The target was a transglycosylase from the Bacillus cereus group.

Target sequence: MKPVKAQCEKCNHVFTVRFHKLRLSNQVDKHFFICPKCKEEYVSYYSNRKMRQLQDEISEMYSRFRKCKTEEEAGVLDMKLQKRQAEYERIRDELKTKVEGE

Starting nanobody, numbered sequentially rather than by an antibody scheme: QVQLVESGGGSVQAGGSLRLSCAASGSILNILRMGWYRQAPGKQRELVAAILSGSFTIYADFVKGRFTISRDNAKNTVYLQMNSLKPEDTAVYYCKALVTHPFFPGAFESYWGQGTQVTVSS

Folding the sequences together gives this model.
Amino acid sequence: MKPVKAQCEKCNHVFTVRFHKLRLSNQVDKHFFICPKCKEEYVSYYSNRKMRQLQDEISEMYSRFRKCKTEEEAGVLDMKLQKRQAEYERIRDELKTKVEGE
Amino acid sequence: QVQLVESGGGSVQAGGSLRLSCAASGSILNILRMGWYRQAPGKQRELVAAILSGSFTIYADFVKGRFTISRDNAKNTVYLQMNSLKPEDTAVYYCKALVTHPFFPGAFESYWGQGTQVTVSS
């Protein structure tokens, strides 16, 4: 995977992003990166077990599109994928509010 | 961040044509799916058409060959050519993109445009 670059919003330093994962006390992972110059932390997202399961399912379903032979097959698969993506995003938003609101 | 900008909406007589455009910009690794949804007042937002990164296209049944979705990969832009428009096609049309974003590792992210009004008069 290509290196990802960012520009720090606080100090404008351009750097290669290195992602970190920190397990919080209730099975929630914090995914973040840090500006190496000013040490400003940037949280990407929080995840829980259900989100990780959904993301695995979504990724597998997306890989299956290349094997579809008809628009009907692709349409059915797309509908299932979009439903799971919506559920994942709903949980992600609720989790972010819970973790950051506490 | 990621922004979707729709254009090409407007008013047209029944039987007429419009071409919608949606340009995606910002920090995007890959666009996995782009498409169009529409919402008429008092109704649920519904899929119109979508295009996947493998060029597979999906159309709602009500399209019946009247609309064509296409993509310019170099510009991260999707188009909806709408022909033989009917008053029932009157709605706000929203662009949606599903992307991988460099700051959300291992996740797909949805983005919506602000919408463009399409009005088809009798």

All structures and binding effects described here were computed, so they are plausible predictions and not measurements.

## Trial 1: CDR3 prolines

The binder's substitutions were Pro102 to Tyr and Pro105 to Val. Pro102 had touched target Val4, while Pro105 had rested on target Phe19 and made a backbone hydrogen bond to Tyr45. The variant was a poorer predicted binder than the starting design and was discarded. Tyr102 touched target Met1 instead, and Val105 only grazed Tyr45 and Gln55. Proline restricts the backbone, so the loop may have lost a useful shape.

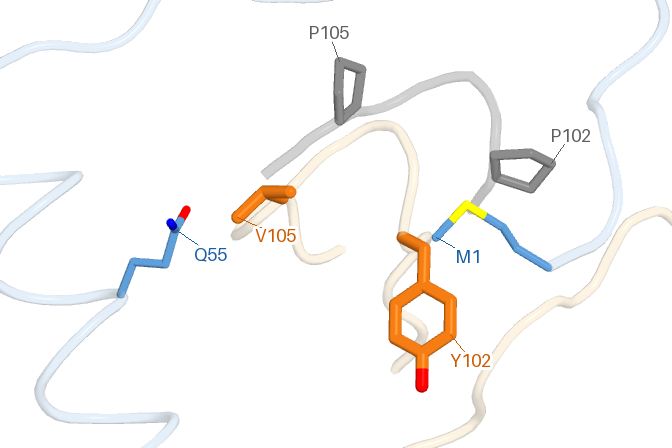
Pro102 to Tyr and Pro105 to Val near target Met1 and Gln55, with the old binder overlaid on the new pose (old side chains gray, new orange, target blue). Throughout, dashed lines are the polar contacts of just the one model drawn; the discussion ignores those that don't recur across predictions.

## Trial 2: Positions 52, 58 and 107

This trial changed Leu52 to Ala, Ile58 to Val and Ala107 to Ser. Leu52 had contacted target Phe65, Ile58 had lain against Gly75 and Asp78, and Ala107 had brushed Gln55 and Tyr88. By the score, the result was far inferior to the start. No reliable complex was predicted, perhaps because the shorter CDR2 side chains covered too little of the target's helical surface.

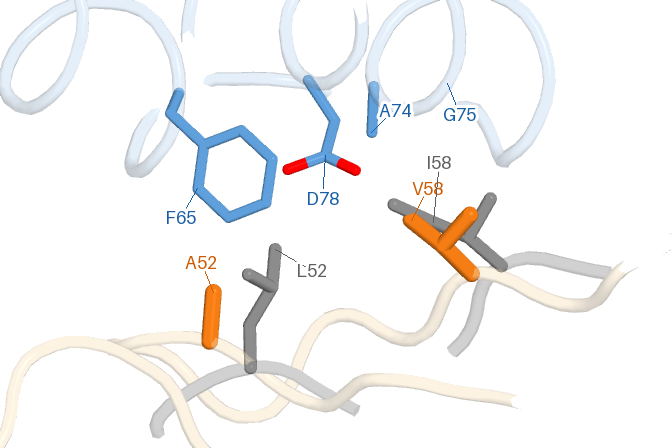
Ile58 to Val and Leu52 to Ala, with target Phe65, Ala74, Gly75 and Asp78.

## Trial 3: Larger aromatic side chains

The substitutions were Leu52 to Phe, Phe56 to Tyr and Phe108 to Trp. On the target, Leu52 had touched Phe65, and Phe56 had covered Thr70, Glu71 and Ala74. Phe108 had met target Ile58 and Ser59, its backbone hydrogen bonding to Gln85. This was a much poorer predicted binder and could not be placed with confidence. Crowding was a possible cause, though no single substitution could be blamed.

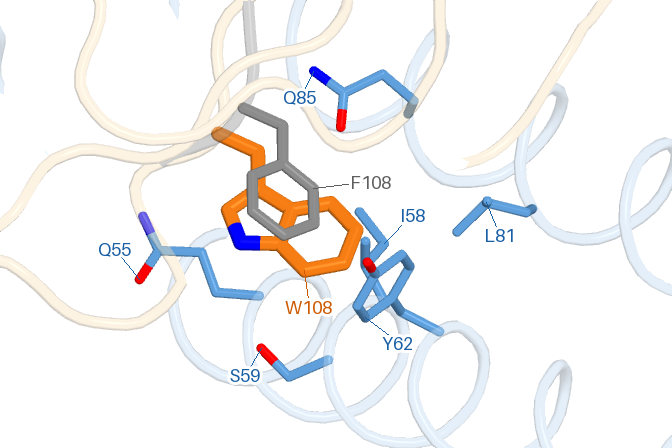
Phe108 to Trp, with target Ile58, Ser59, Tyr62 and Gln85.

## Trial 4: CDR1 neighbours

Leu32 to Ile was paired with Arg33 to Ala. Leu32 had leaned on target Tyr62, while Arg33 had formed a salt bridge with Asp78 and touched Gln82. The pair was far inferior by the score, and its binding position was uncertain. Alanine cannot pair with a carboxylate, which made loss of the salt bridge a plausible cause.

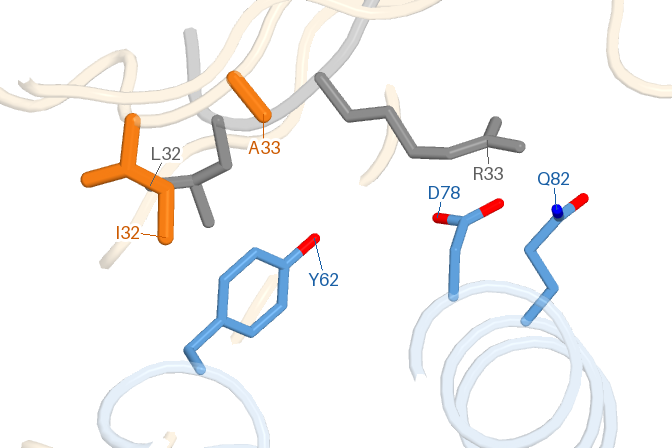
Arg33 to Ala and Leu32 to Ile, with target Tyr62, Asp78 and Gln82.

## Trial 5: Positions 105 and 106

Next came Pro105 to Tyr and Gly106 to Ala. The proline had engaged target Phe19 and Tyr45, and the glycine had just reached Gln55. A poorer predicted binder resulted, leaving the start as the best design so far. Tyr105 kept the backbone hydrogen bond to target Tyr45, and Ala106 grazed Tyr45 and Gln55. As in trial 1, losing the proline's packing against Phe19 may have mattered.

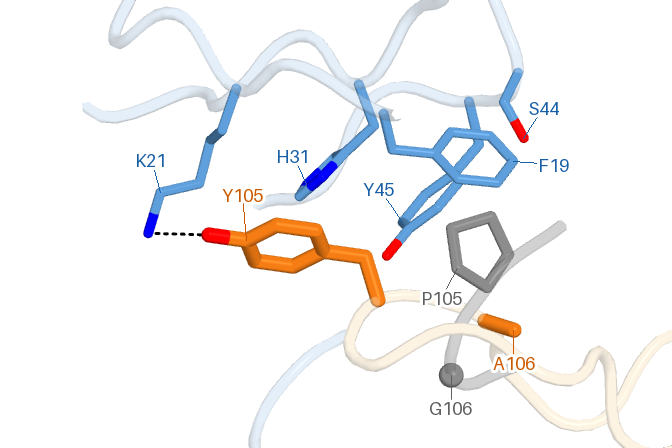
Pro105 to Tyr and Gly106 to Ala, with target Phe19, His31 and Tyr45.

## Trial 6: Positions 28 and 56

The substitutions were Ile28 to Trp and Phe56 to Lys. Ile28 had made no consistent contact, whereas Phe56 had covered target Thr70, Glu71 and Ala74. The variant was superior by the score, and both changes were carried forward.

Trp28 lay against target Val4 and Phe19, while Lys56 only brushed Phe65, Cys68 and Ala74. Binder His101 also gained contact with target Phe19 and a hydrogen bond to Ser44. The large indole may have helped by burying hydrophobic surface beyond isoleucine's reach, but it was not tested alone.

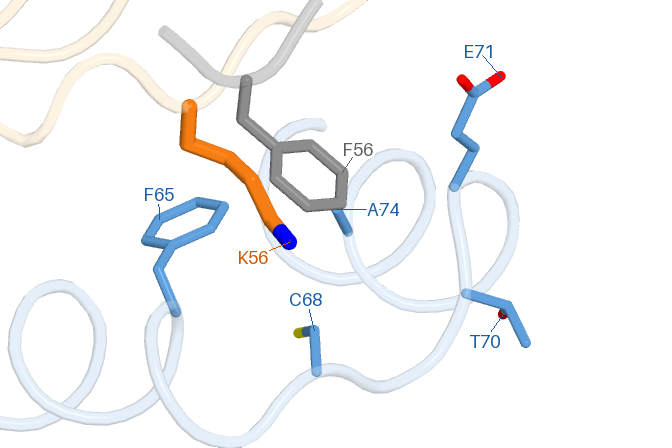
Phe56 to Lys, with target Phe65, Cys68, Thr70, Glu71 and Ala74.

## Trial 7: Positions 59 and 107

Tyr59 to Ser accompanied Ala107 to Tyr. In the best design so far, Tyr59 had no stable partner and Ala107 touched target Tyr45. The combination was a poorer predicted binder. Ser59 hydrogen bonded to target Glu71, and Tyr107 reached Tyr45, Met51, Tyr88 and Arg92. However, binder Arg33 and His101 lost their hydrogen bonds to target Gln82 and Ser44, which may have outweighed the gains.

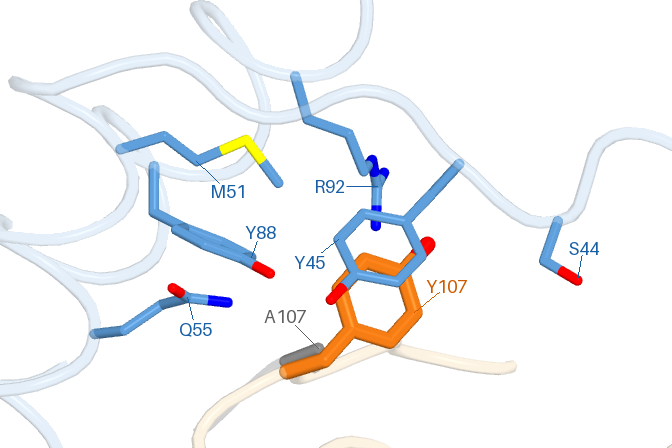
Ala107 to Tyr, with target Tyr45, Met51, Tyr88 and Arg92.

## Trial 8: Positions 53 and 107

Here Ala107 to Tyr came with Ser53 to Leu. Ala107 had rested on target Tyr45, and Ser53 had lacked a lasting contact. By the score, this was far inferior to the best design so far. The prediction gave no dependable arrangement, so contacts could not explain the drop.

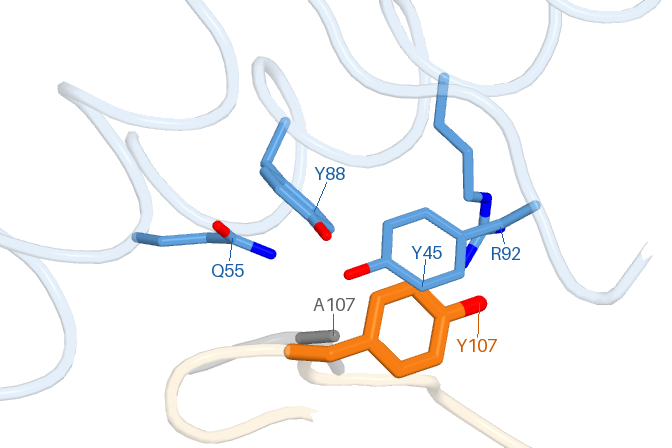
Ala107 to Tyr, with target Tyr45, Gln55, Tyr88 and Arg92.

## Trial 9: Along CDR3

The changes were Phe104 to Met, Ala107 to Phe and Ser110 to Leu. Phe104 had sat against target Phe19, His31 and Tyr45, Ala107 had touched Tyr45, and Ser110 had hydrogen bonded to Glu89. The design was a much poorer predicted binder, with no trustworthy placement. Removing either the ring at 104 or the hydroxyl at 110 could have contributed.

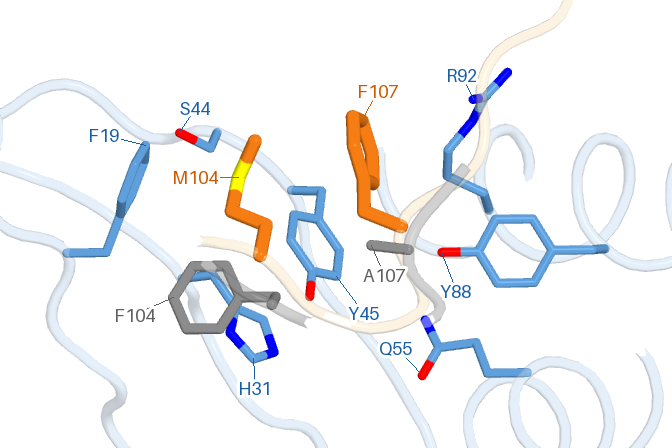
Phe104 to Met and Ala107 to Phe, with target Phe19, His31, Tyr45 and Tyr88.

## Trial 10: Aliphatic side chains

This trial combined Leu52 to Ile, Ser53 to Leu and Leu98 to Ile. Leu52 had touched target Tyr62 and Phe65, Leu98 had touched Tyr62 and Gln85, and Ser53 had no regular partner. A better predicted binder emerged and became the best design so far.

Ile52 added target Asp78 to its contacts, Leu53 met Tyr62, and Ile98 kept only Gln85. Binder Lys56 gained a hydrogen bond to the backbone of target Cys68, and binder Thr57 and Tyr59 engaged target Glu71. CDR2 seemed to fit the helices more closely. Since Leu53 had also appeared in trial 8, its value probably depended on the accompanying substitutions.

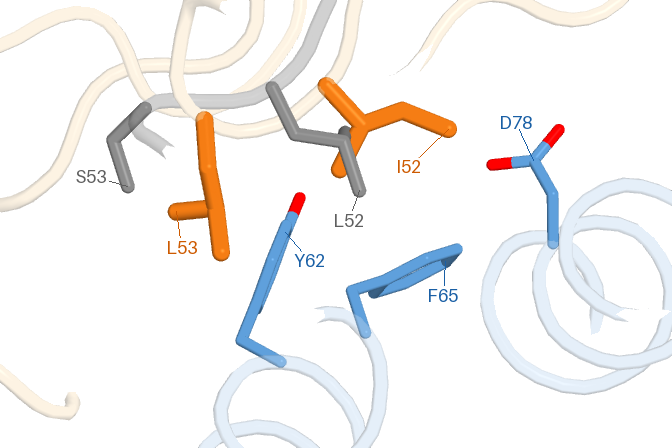
Leu52 to Ile and Ser53 to Leu, with target Tyr62, Phe65 and Asp78.

## Trial 11: Positions 98, 102 and 108

The substitutions were Ile98 to Leu, Pro102 to Val and Phe108 to Arg. Ile98 had touched target Gln85, and Pro102 had touched Val4. Phe108 had contacted target Gln55, Ile58 and Tyr62, with a backbone hydrogen bond to Arg92. The variant proved far inferior by the score. Leu98 regained target Tyr62, Val102 moved to Met1, and Arg108 hydrogen bonded to Gln55 and Ser59 while still touching target Ile58. Those polar bonds may have been a poor exchange for aromatic packing.

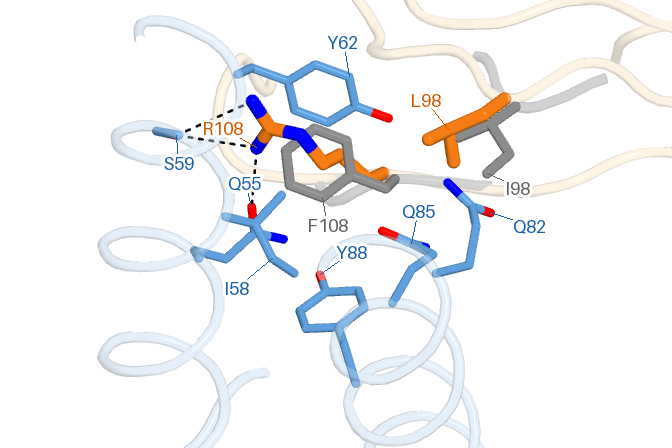
Phe108 to Arg and Ile98 to Leu, with target Gln55, Ile58, Ser59, Tyr62 and Gln85.

## Trial 12: Positions 53 and 104

Leu53 to Tyr was tried with Phe104 to Val. Leu53 had leaned on target Tyr62, and Phe104 on Phe19, His31 and Tyr45. The outcome was a poorer predicted binder. Tyr53 found no stable contact, Val104 retained only target Tyr45, and binder Thr57 and Tyr59 let go of target Glu71. Thinner packing in both loops was the likely cost.

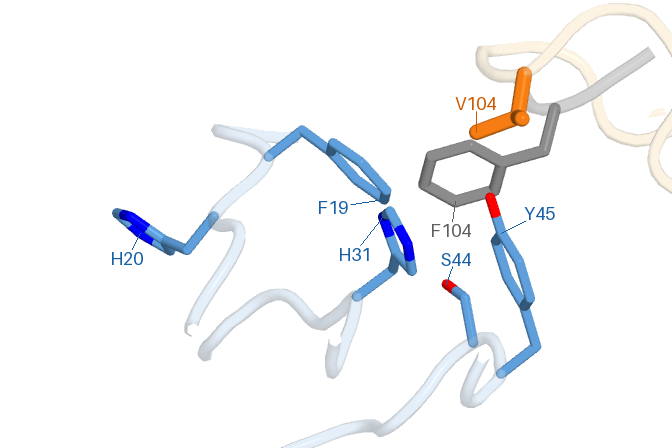
Phe104 to Val, with target Phe19, His31 and Tyr45.

## Trial 13: Positions 104, 106 and 108

The changes were Phe104 to Ile, Gly106 to His and Phe108 to Gln. Phe104 had contacted target Phe19, His31 and Tyr45, and Gly106 had skimmed Gln55, Ser59 and Tyr88. Phe108 had lain on target Gln55, Ile58 and Tyr62. Together the changes were inferior by the score. His106 touched target Gln55 and Ser59 and hydrogen bonded to Asp56, but Ile104 lost Phe19, and Gln108 only hydrogen bonded to Gln85. Again, polar contacts apparently failed to replace the rings.

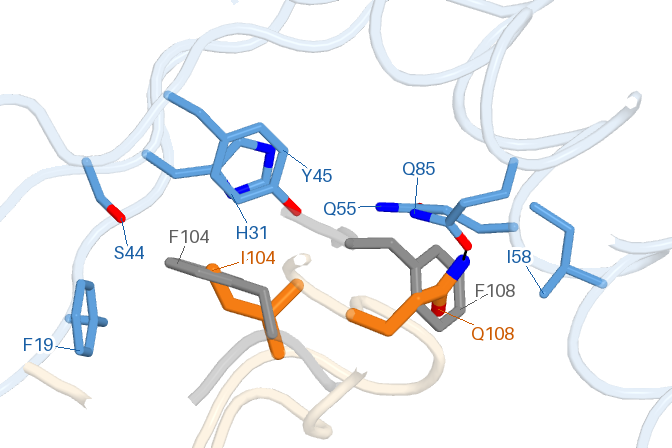
Phe108 to Gln and Phe104 to Ile, with target Phe19, Tyr45, Ile58 and Gln85.

## Trial 14: Around target Tyr62

Leu32 to Phe was combined with Ile52 to Ala. Both old residues had touched target Tyr62, and Ile52 had also met Phe65 and Asp78. This made a far poorer predicted binder, for which no convincing complex emerged. As in trial 2, alanine at 52 may have left a gap, although crowding by Phe32 was also possible.

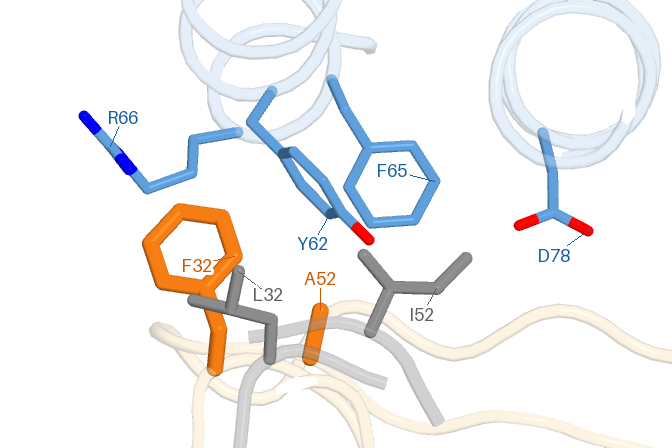
Ile52 to Ala and Leu32 to Phe, with target Tyr62, Phe65, Arg66 and Asp78.

## Trial 15: Positions 102 and 104

The substitutions were Pro102 to Phe and Phe104 to Gly. Pro102 had rested on target Val4, and Phe104 on Phe19, His31 and Tyr45. By the score, the variant was inferior. Phe102 still touched target Val4, but Gly104 scarcely reached Phe19. Deleting that side chain probably left the target's aromatic patch uncovered and loosened the loop.

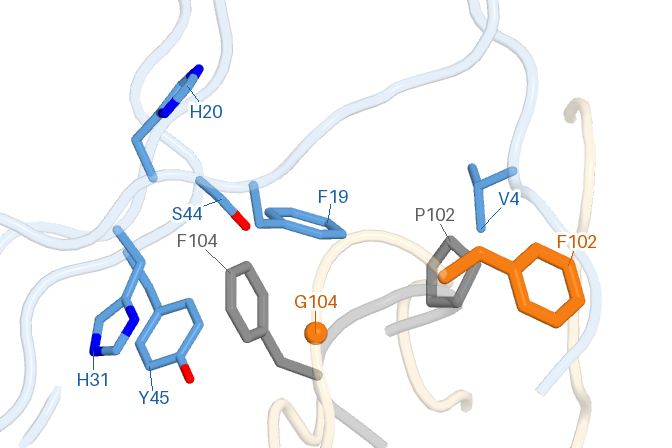
Phe104 to Gly and Pro102 to Phe, with target Val4, Phe19, His31 and Tyr45.

## Trial 16: Tyrosines in CDR3

His101 to Tyr was paired with Ala107 to Tyr. His101 had touched target Phe19, and Ala107 had touched Tyr45. The pair was superior by the score and was kept.

Tyr101 had no consistent partner, whereas Tyr107 spanned target Tyr45, Met51 and Arg92. Binder Phe108 gained a backbone hydrogen bond to target Tyr88, and Pro102 shifted from target Val4 to Met1. The ring at 107 may have filled space that alanine left open, but trials 7 and 8 suggested that any benefit depended on the rest of the binder.

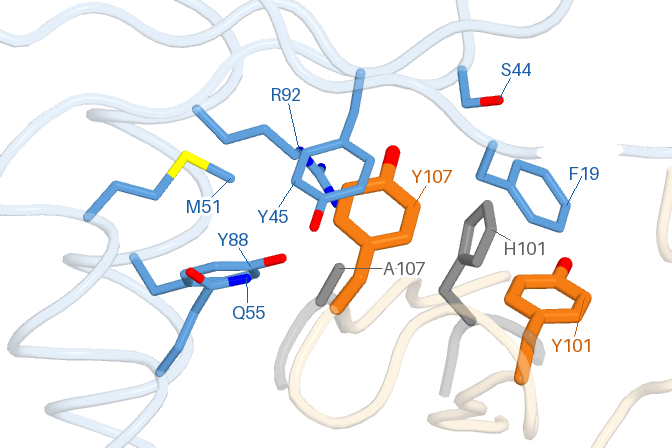
Ala107 to Tyr and His101 to Tyr, with target Phe19, Tyr45, Met51 and Arg92.

## Trial 17: Positions 32, 52 and 59

This trial changed Leu32 to Ile, Ile52 to Tyr and Tyr59 to Asn. Leu32 had touched target Tyr62, Ile52 had contacted Tyr62, Phe65 and Asp78, and Tyr59 had met Glu71. The result was a much poorer predicted binder. Those partners were retained, with new hydrogen bonds from Tyr52 to target Asp78 and from Asn59 to Glu71. Yet binder Leu53, Thr57 and Tyr107 lost target Tyr62, Glu71 and Met51 respectively, perhaps because the bulkier residue at 52 shifted the fit.

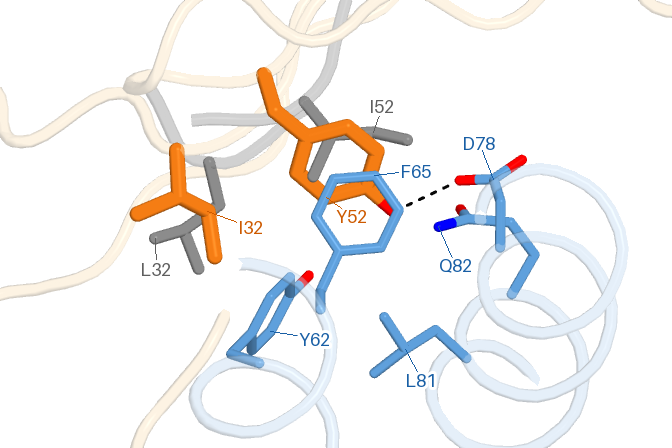
Ile52 to Tyr and Leu32 to Ile, with target Tyr62, Phe65 and Asp78.

## Trial 18: Positions 58 and 98

The substitutions were Ile58 to Phe and Ile98 to Leu. Binder Ile58 had rested on target Ala74 and Asp78, and Ile98 on Gln85. The design was far inferior by the score. Phe58 touched target Gly75 and Asp78, while Leu98 added Tyr62. These modest changes did not explain so large a drop, though Leu98 had also featured in trial 11.

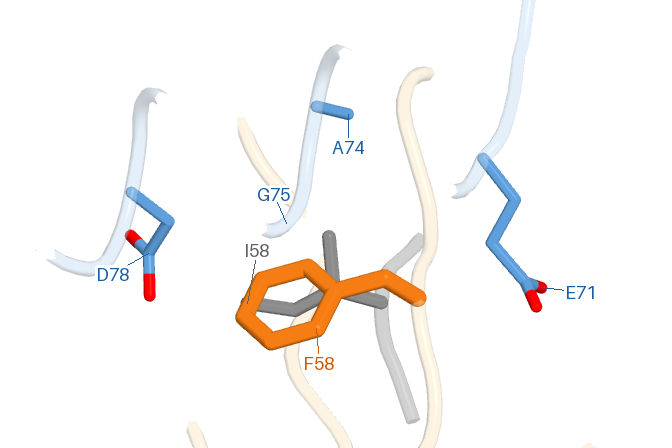
Ile58 to Phe, with target Glu71, Ala74, Gly75 and Asp78.

## What the predictions favored

The best design overall came from trial 16 and was a far better predicted binder than the start. It carried Ile28 to Trp, Leu52 to Ile, Ser53 to Leu, Phe56 to Lys, Leu98 to Ile, His101 to Tyr and Ala107 to Tyr.

Final sequence: QVQLVESGGGSVQAGGSLRLSCAASGSWLNILRMGWYRQAPGKQRELVAAIILGSKTIYADFVKGRFTISRDNAKNTVYLQMNSLKPEDTAVYYCKAIVTYPFFPGYFESYWGQGTQVTVSS

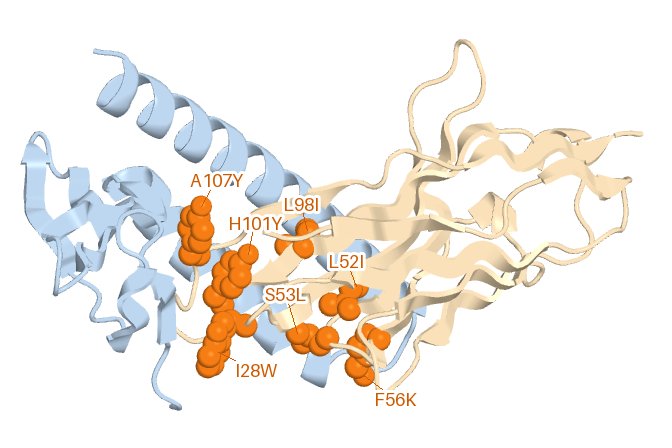
The final complex, with the target pale blue, the binder pale orange and side chains that differ from the start as orange spheres.

Along the target's helices, the predictions favored medium aliphatic side chains: binder Leu32, Ile52 and Leu53 around target Tyr62, binder Ile58 against Ala74 and Asp78, and Ile98 against Gln85. Polar support came from binder Arg33, Thr57 and Ser110, which paired with the target's acidic Asp78, Glu71 and Glu89.

Elsewhere they favored aromatic rings: binder Trp28 and Phe103 near target Val4, Phe104 on Phe19 and Tyr45, Tyr107 beside Met51 and Arg92, and Phe108 against target Ile58 and Tyr88, with the CDR3 prolines retained.

They disfavored designs with alanine or an aromatic at binder position 52, a non-aromatic residue at 104, a polar residue or tryptophan at 108, or no arginine at 33. Extra hydrogen bonds did not appear to compensate for lost packing. Because substitutions always came in groups, each of these preferences remained an inference.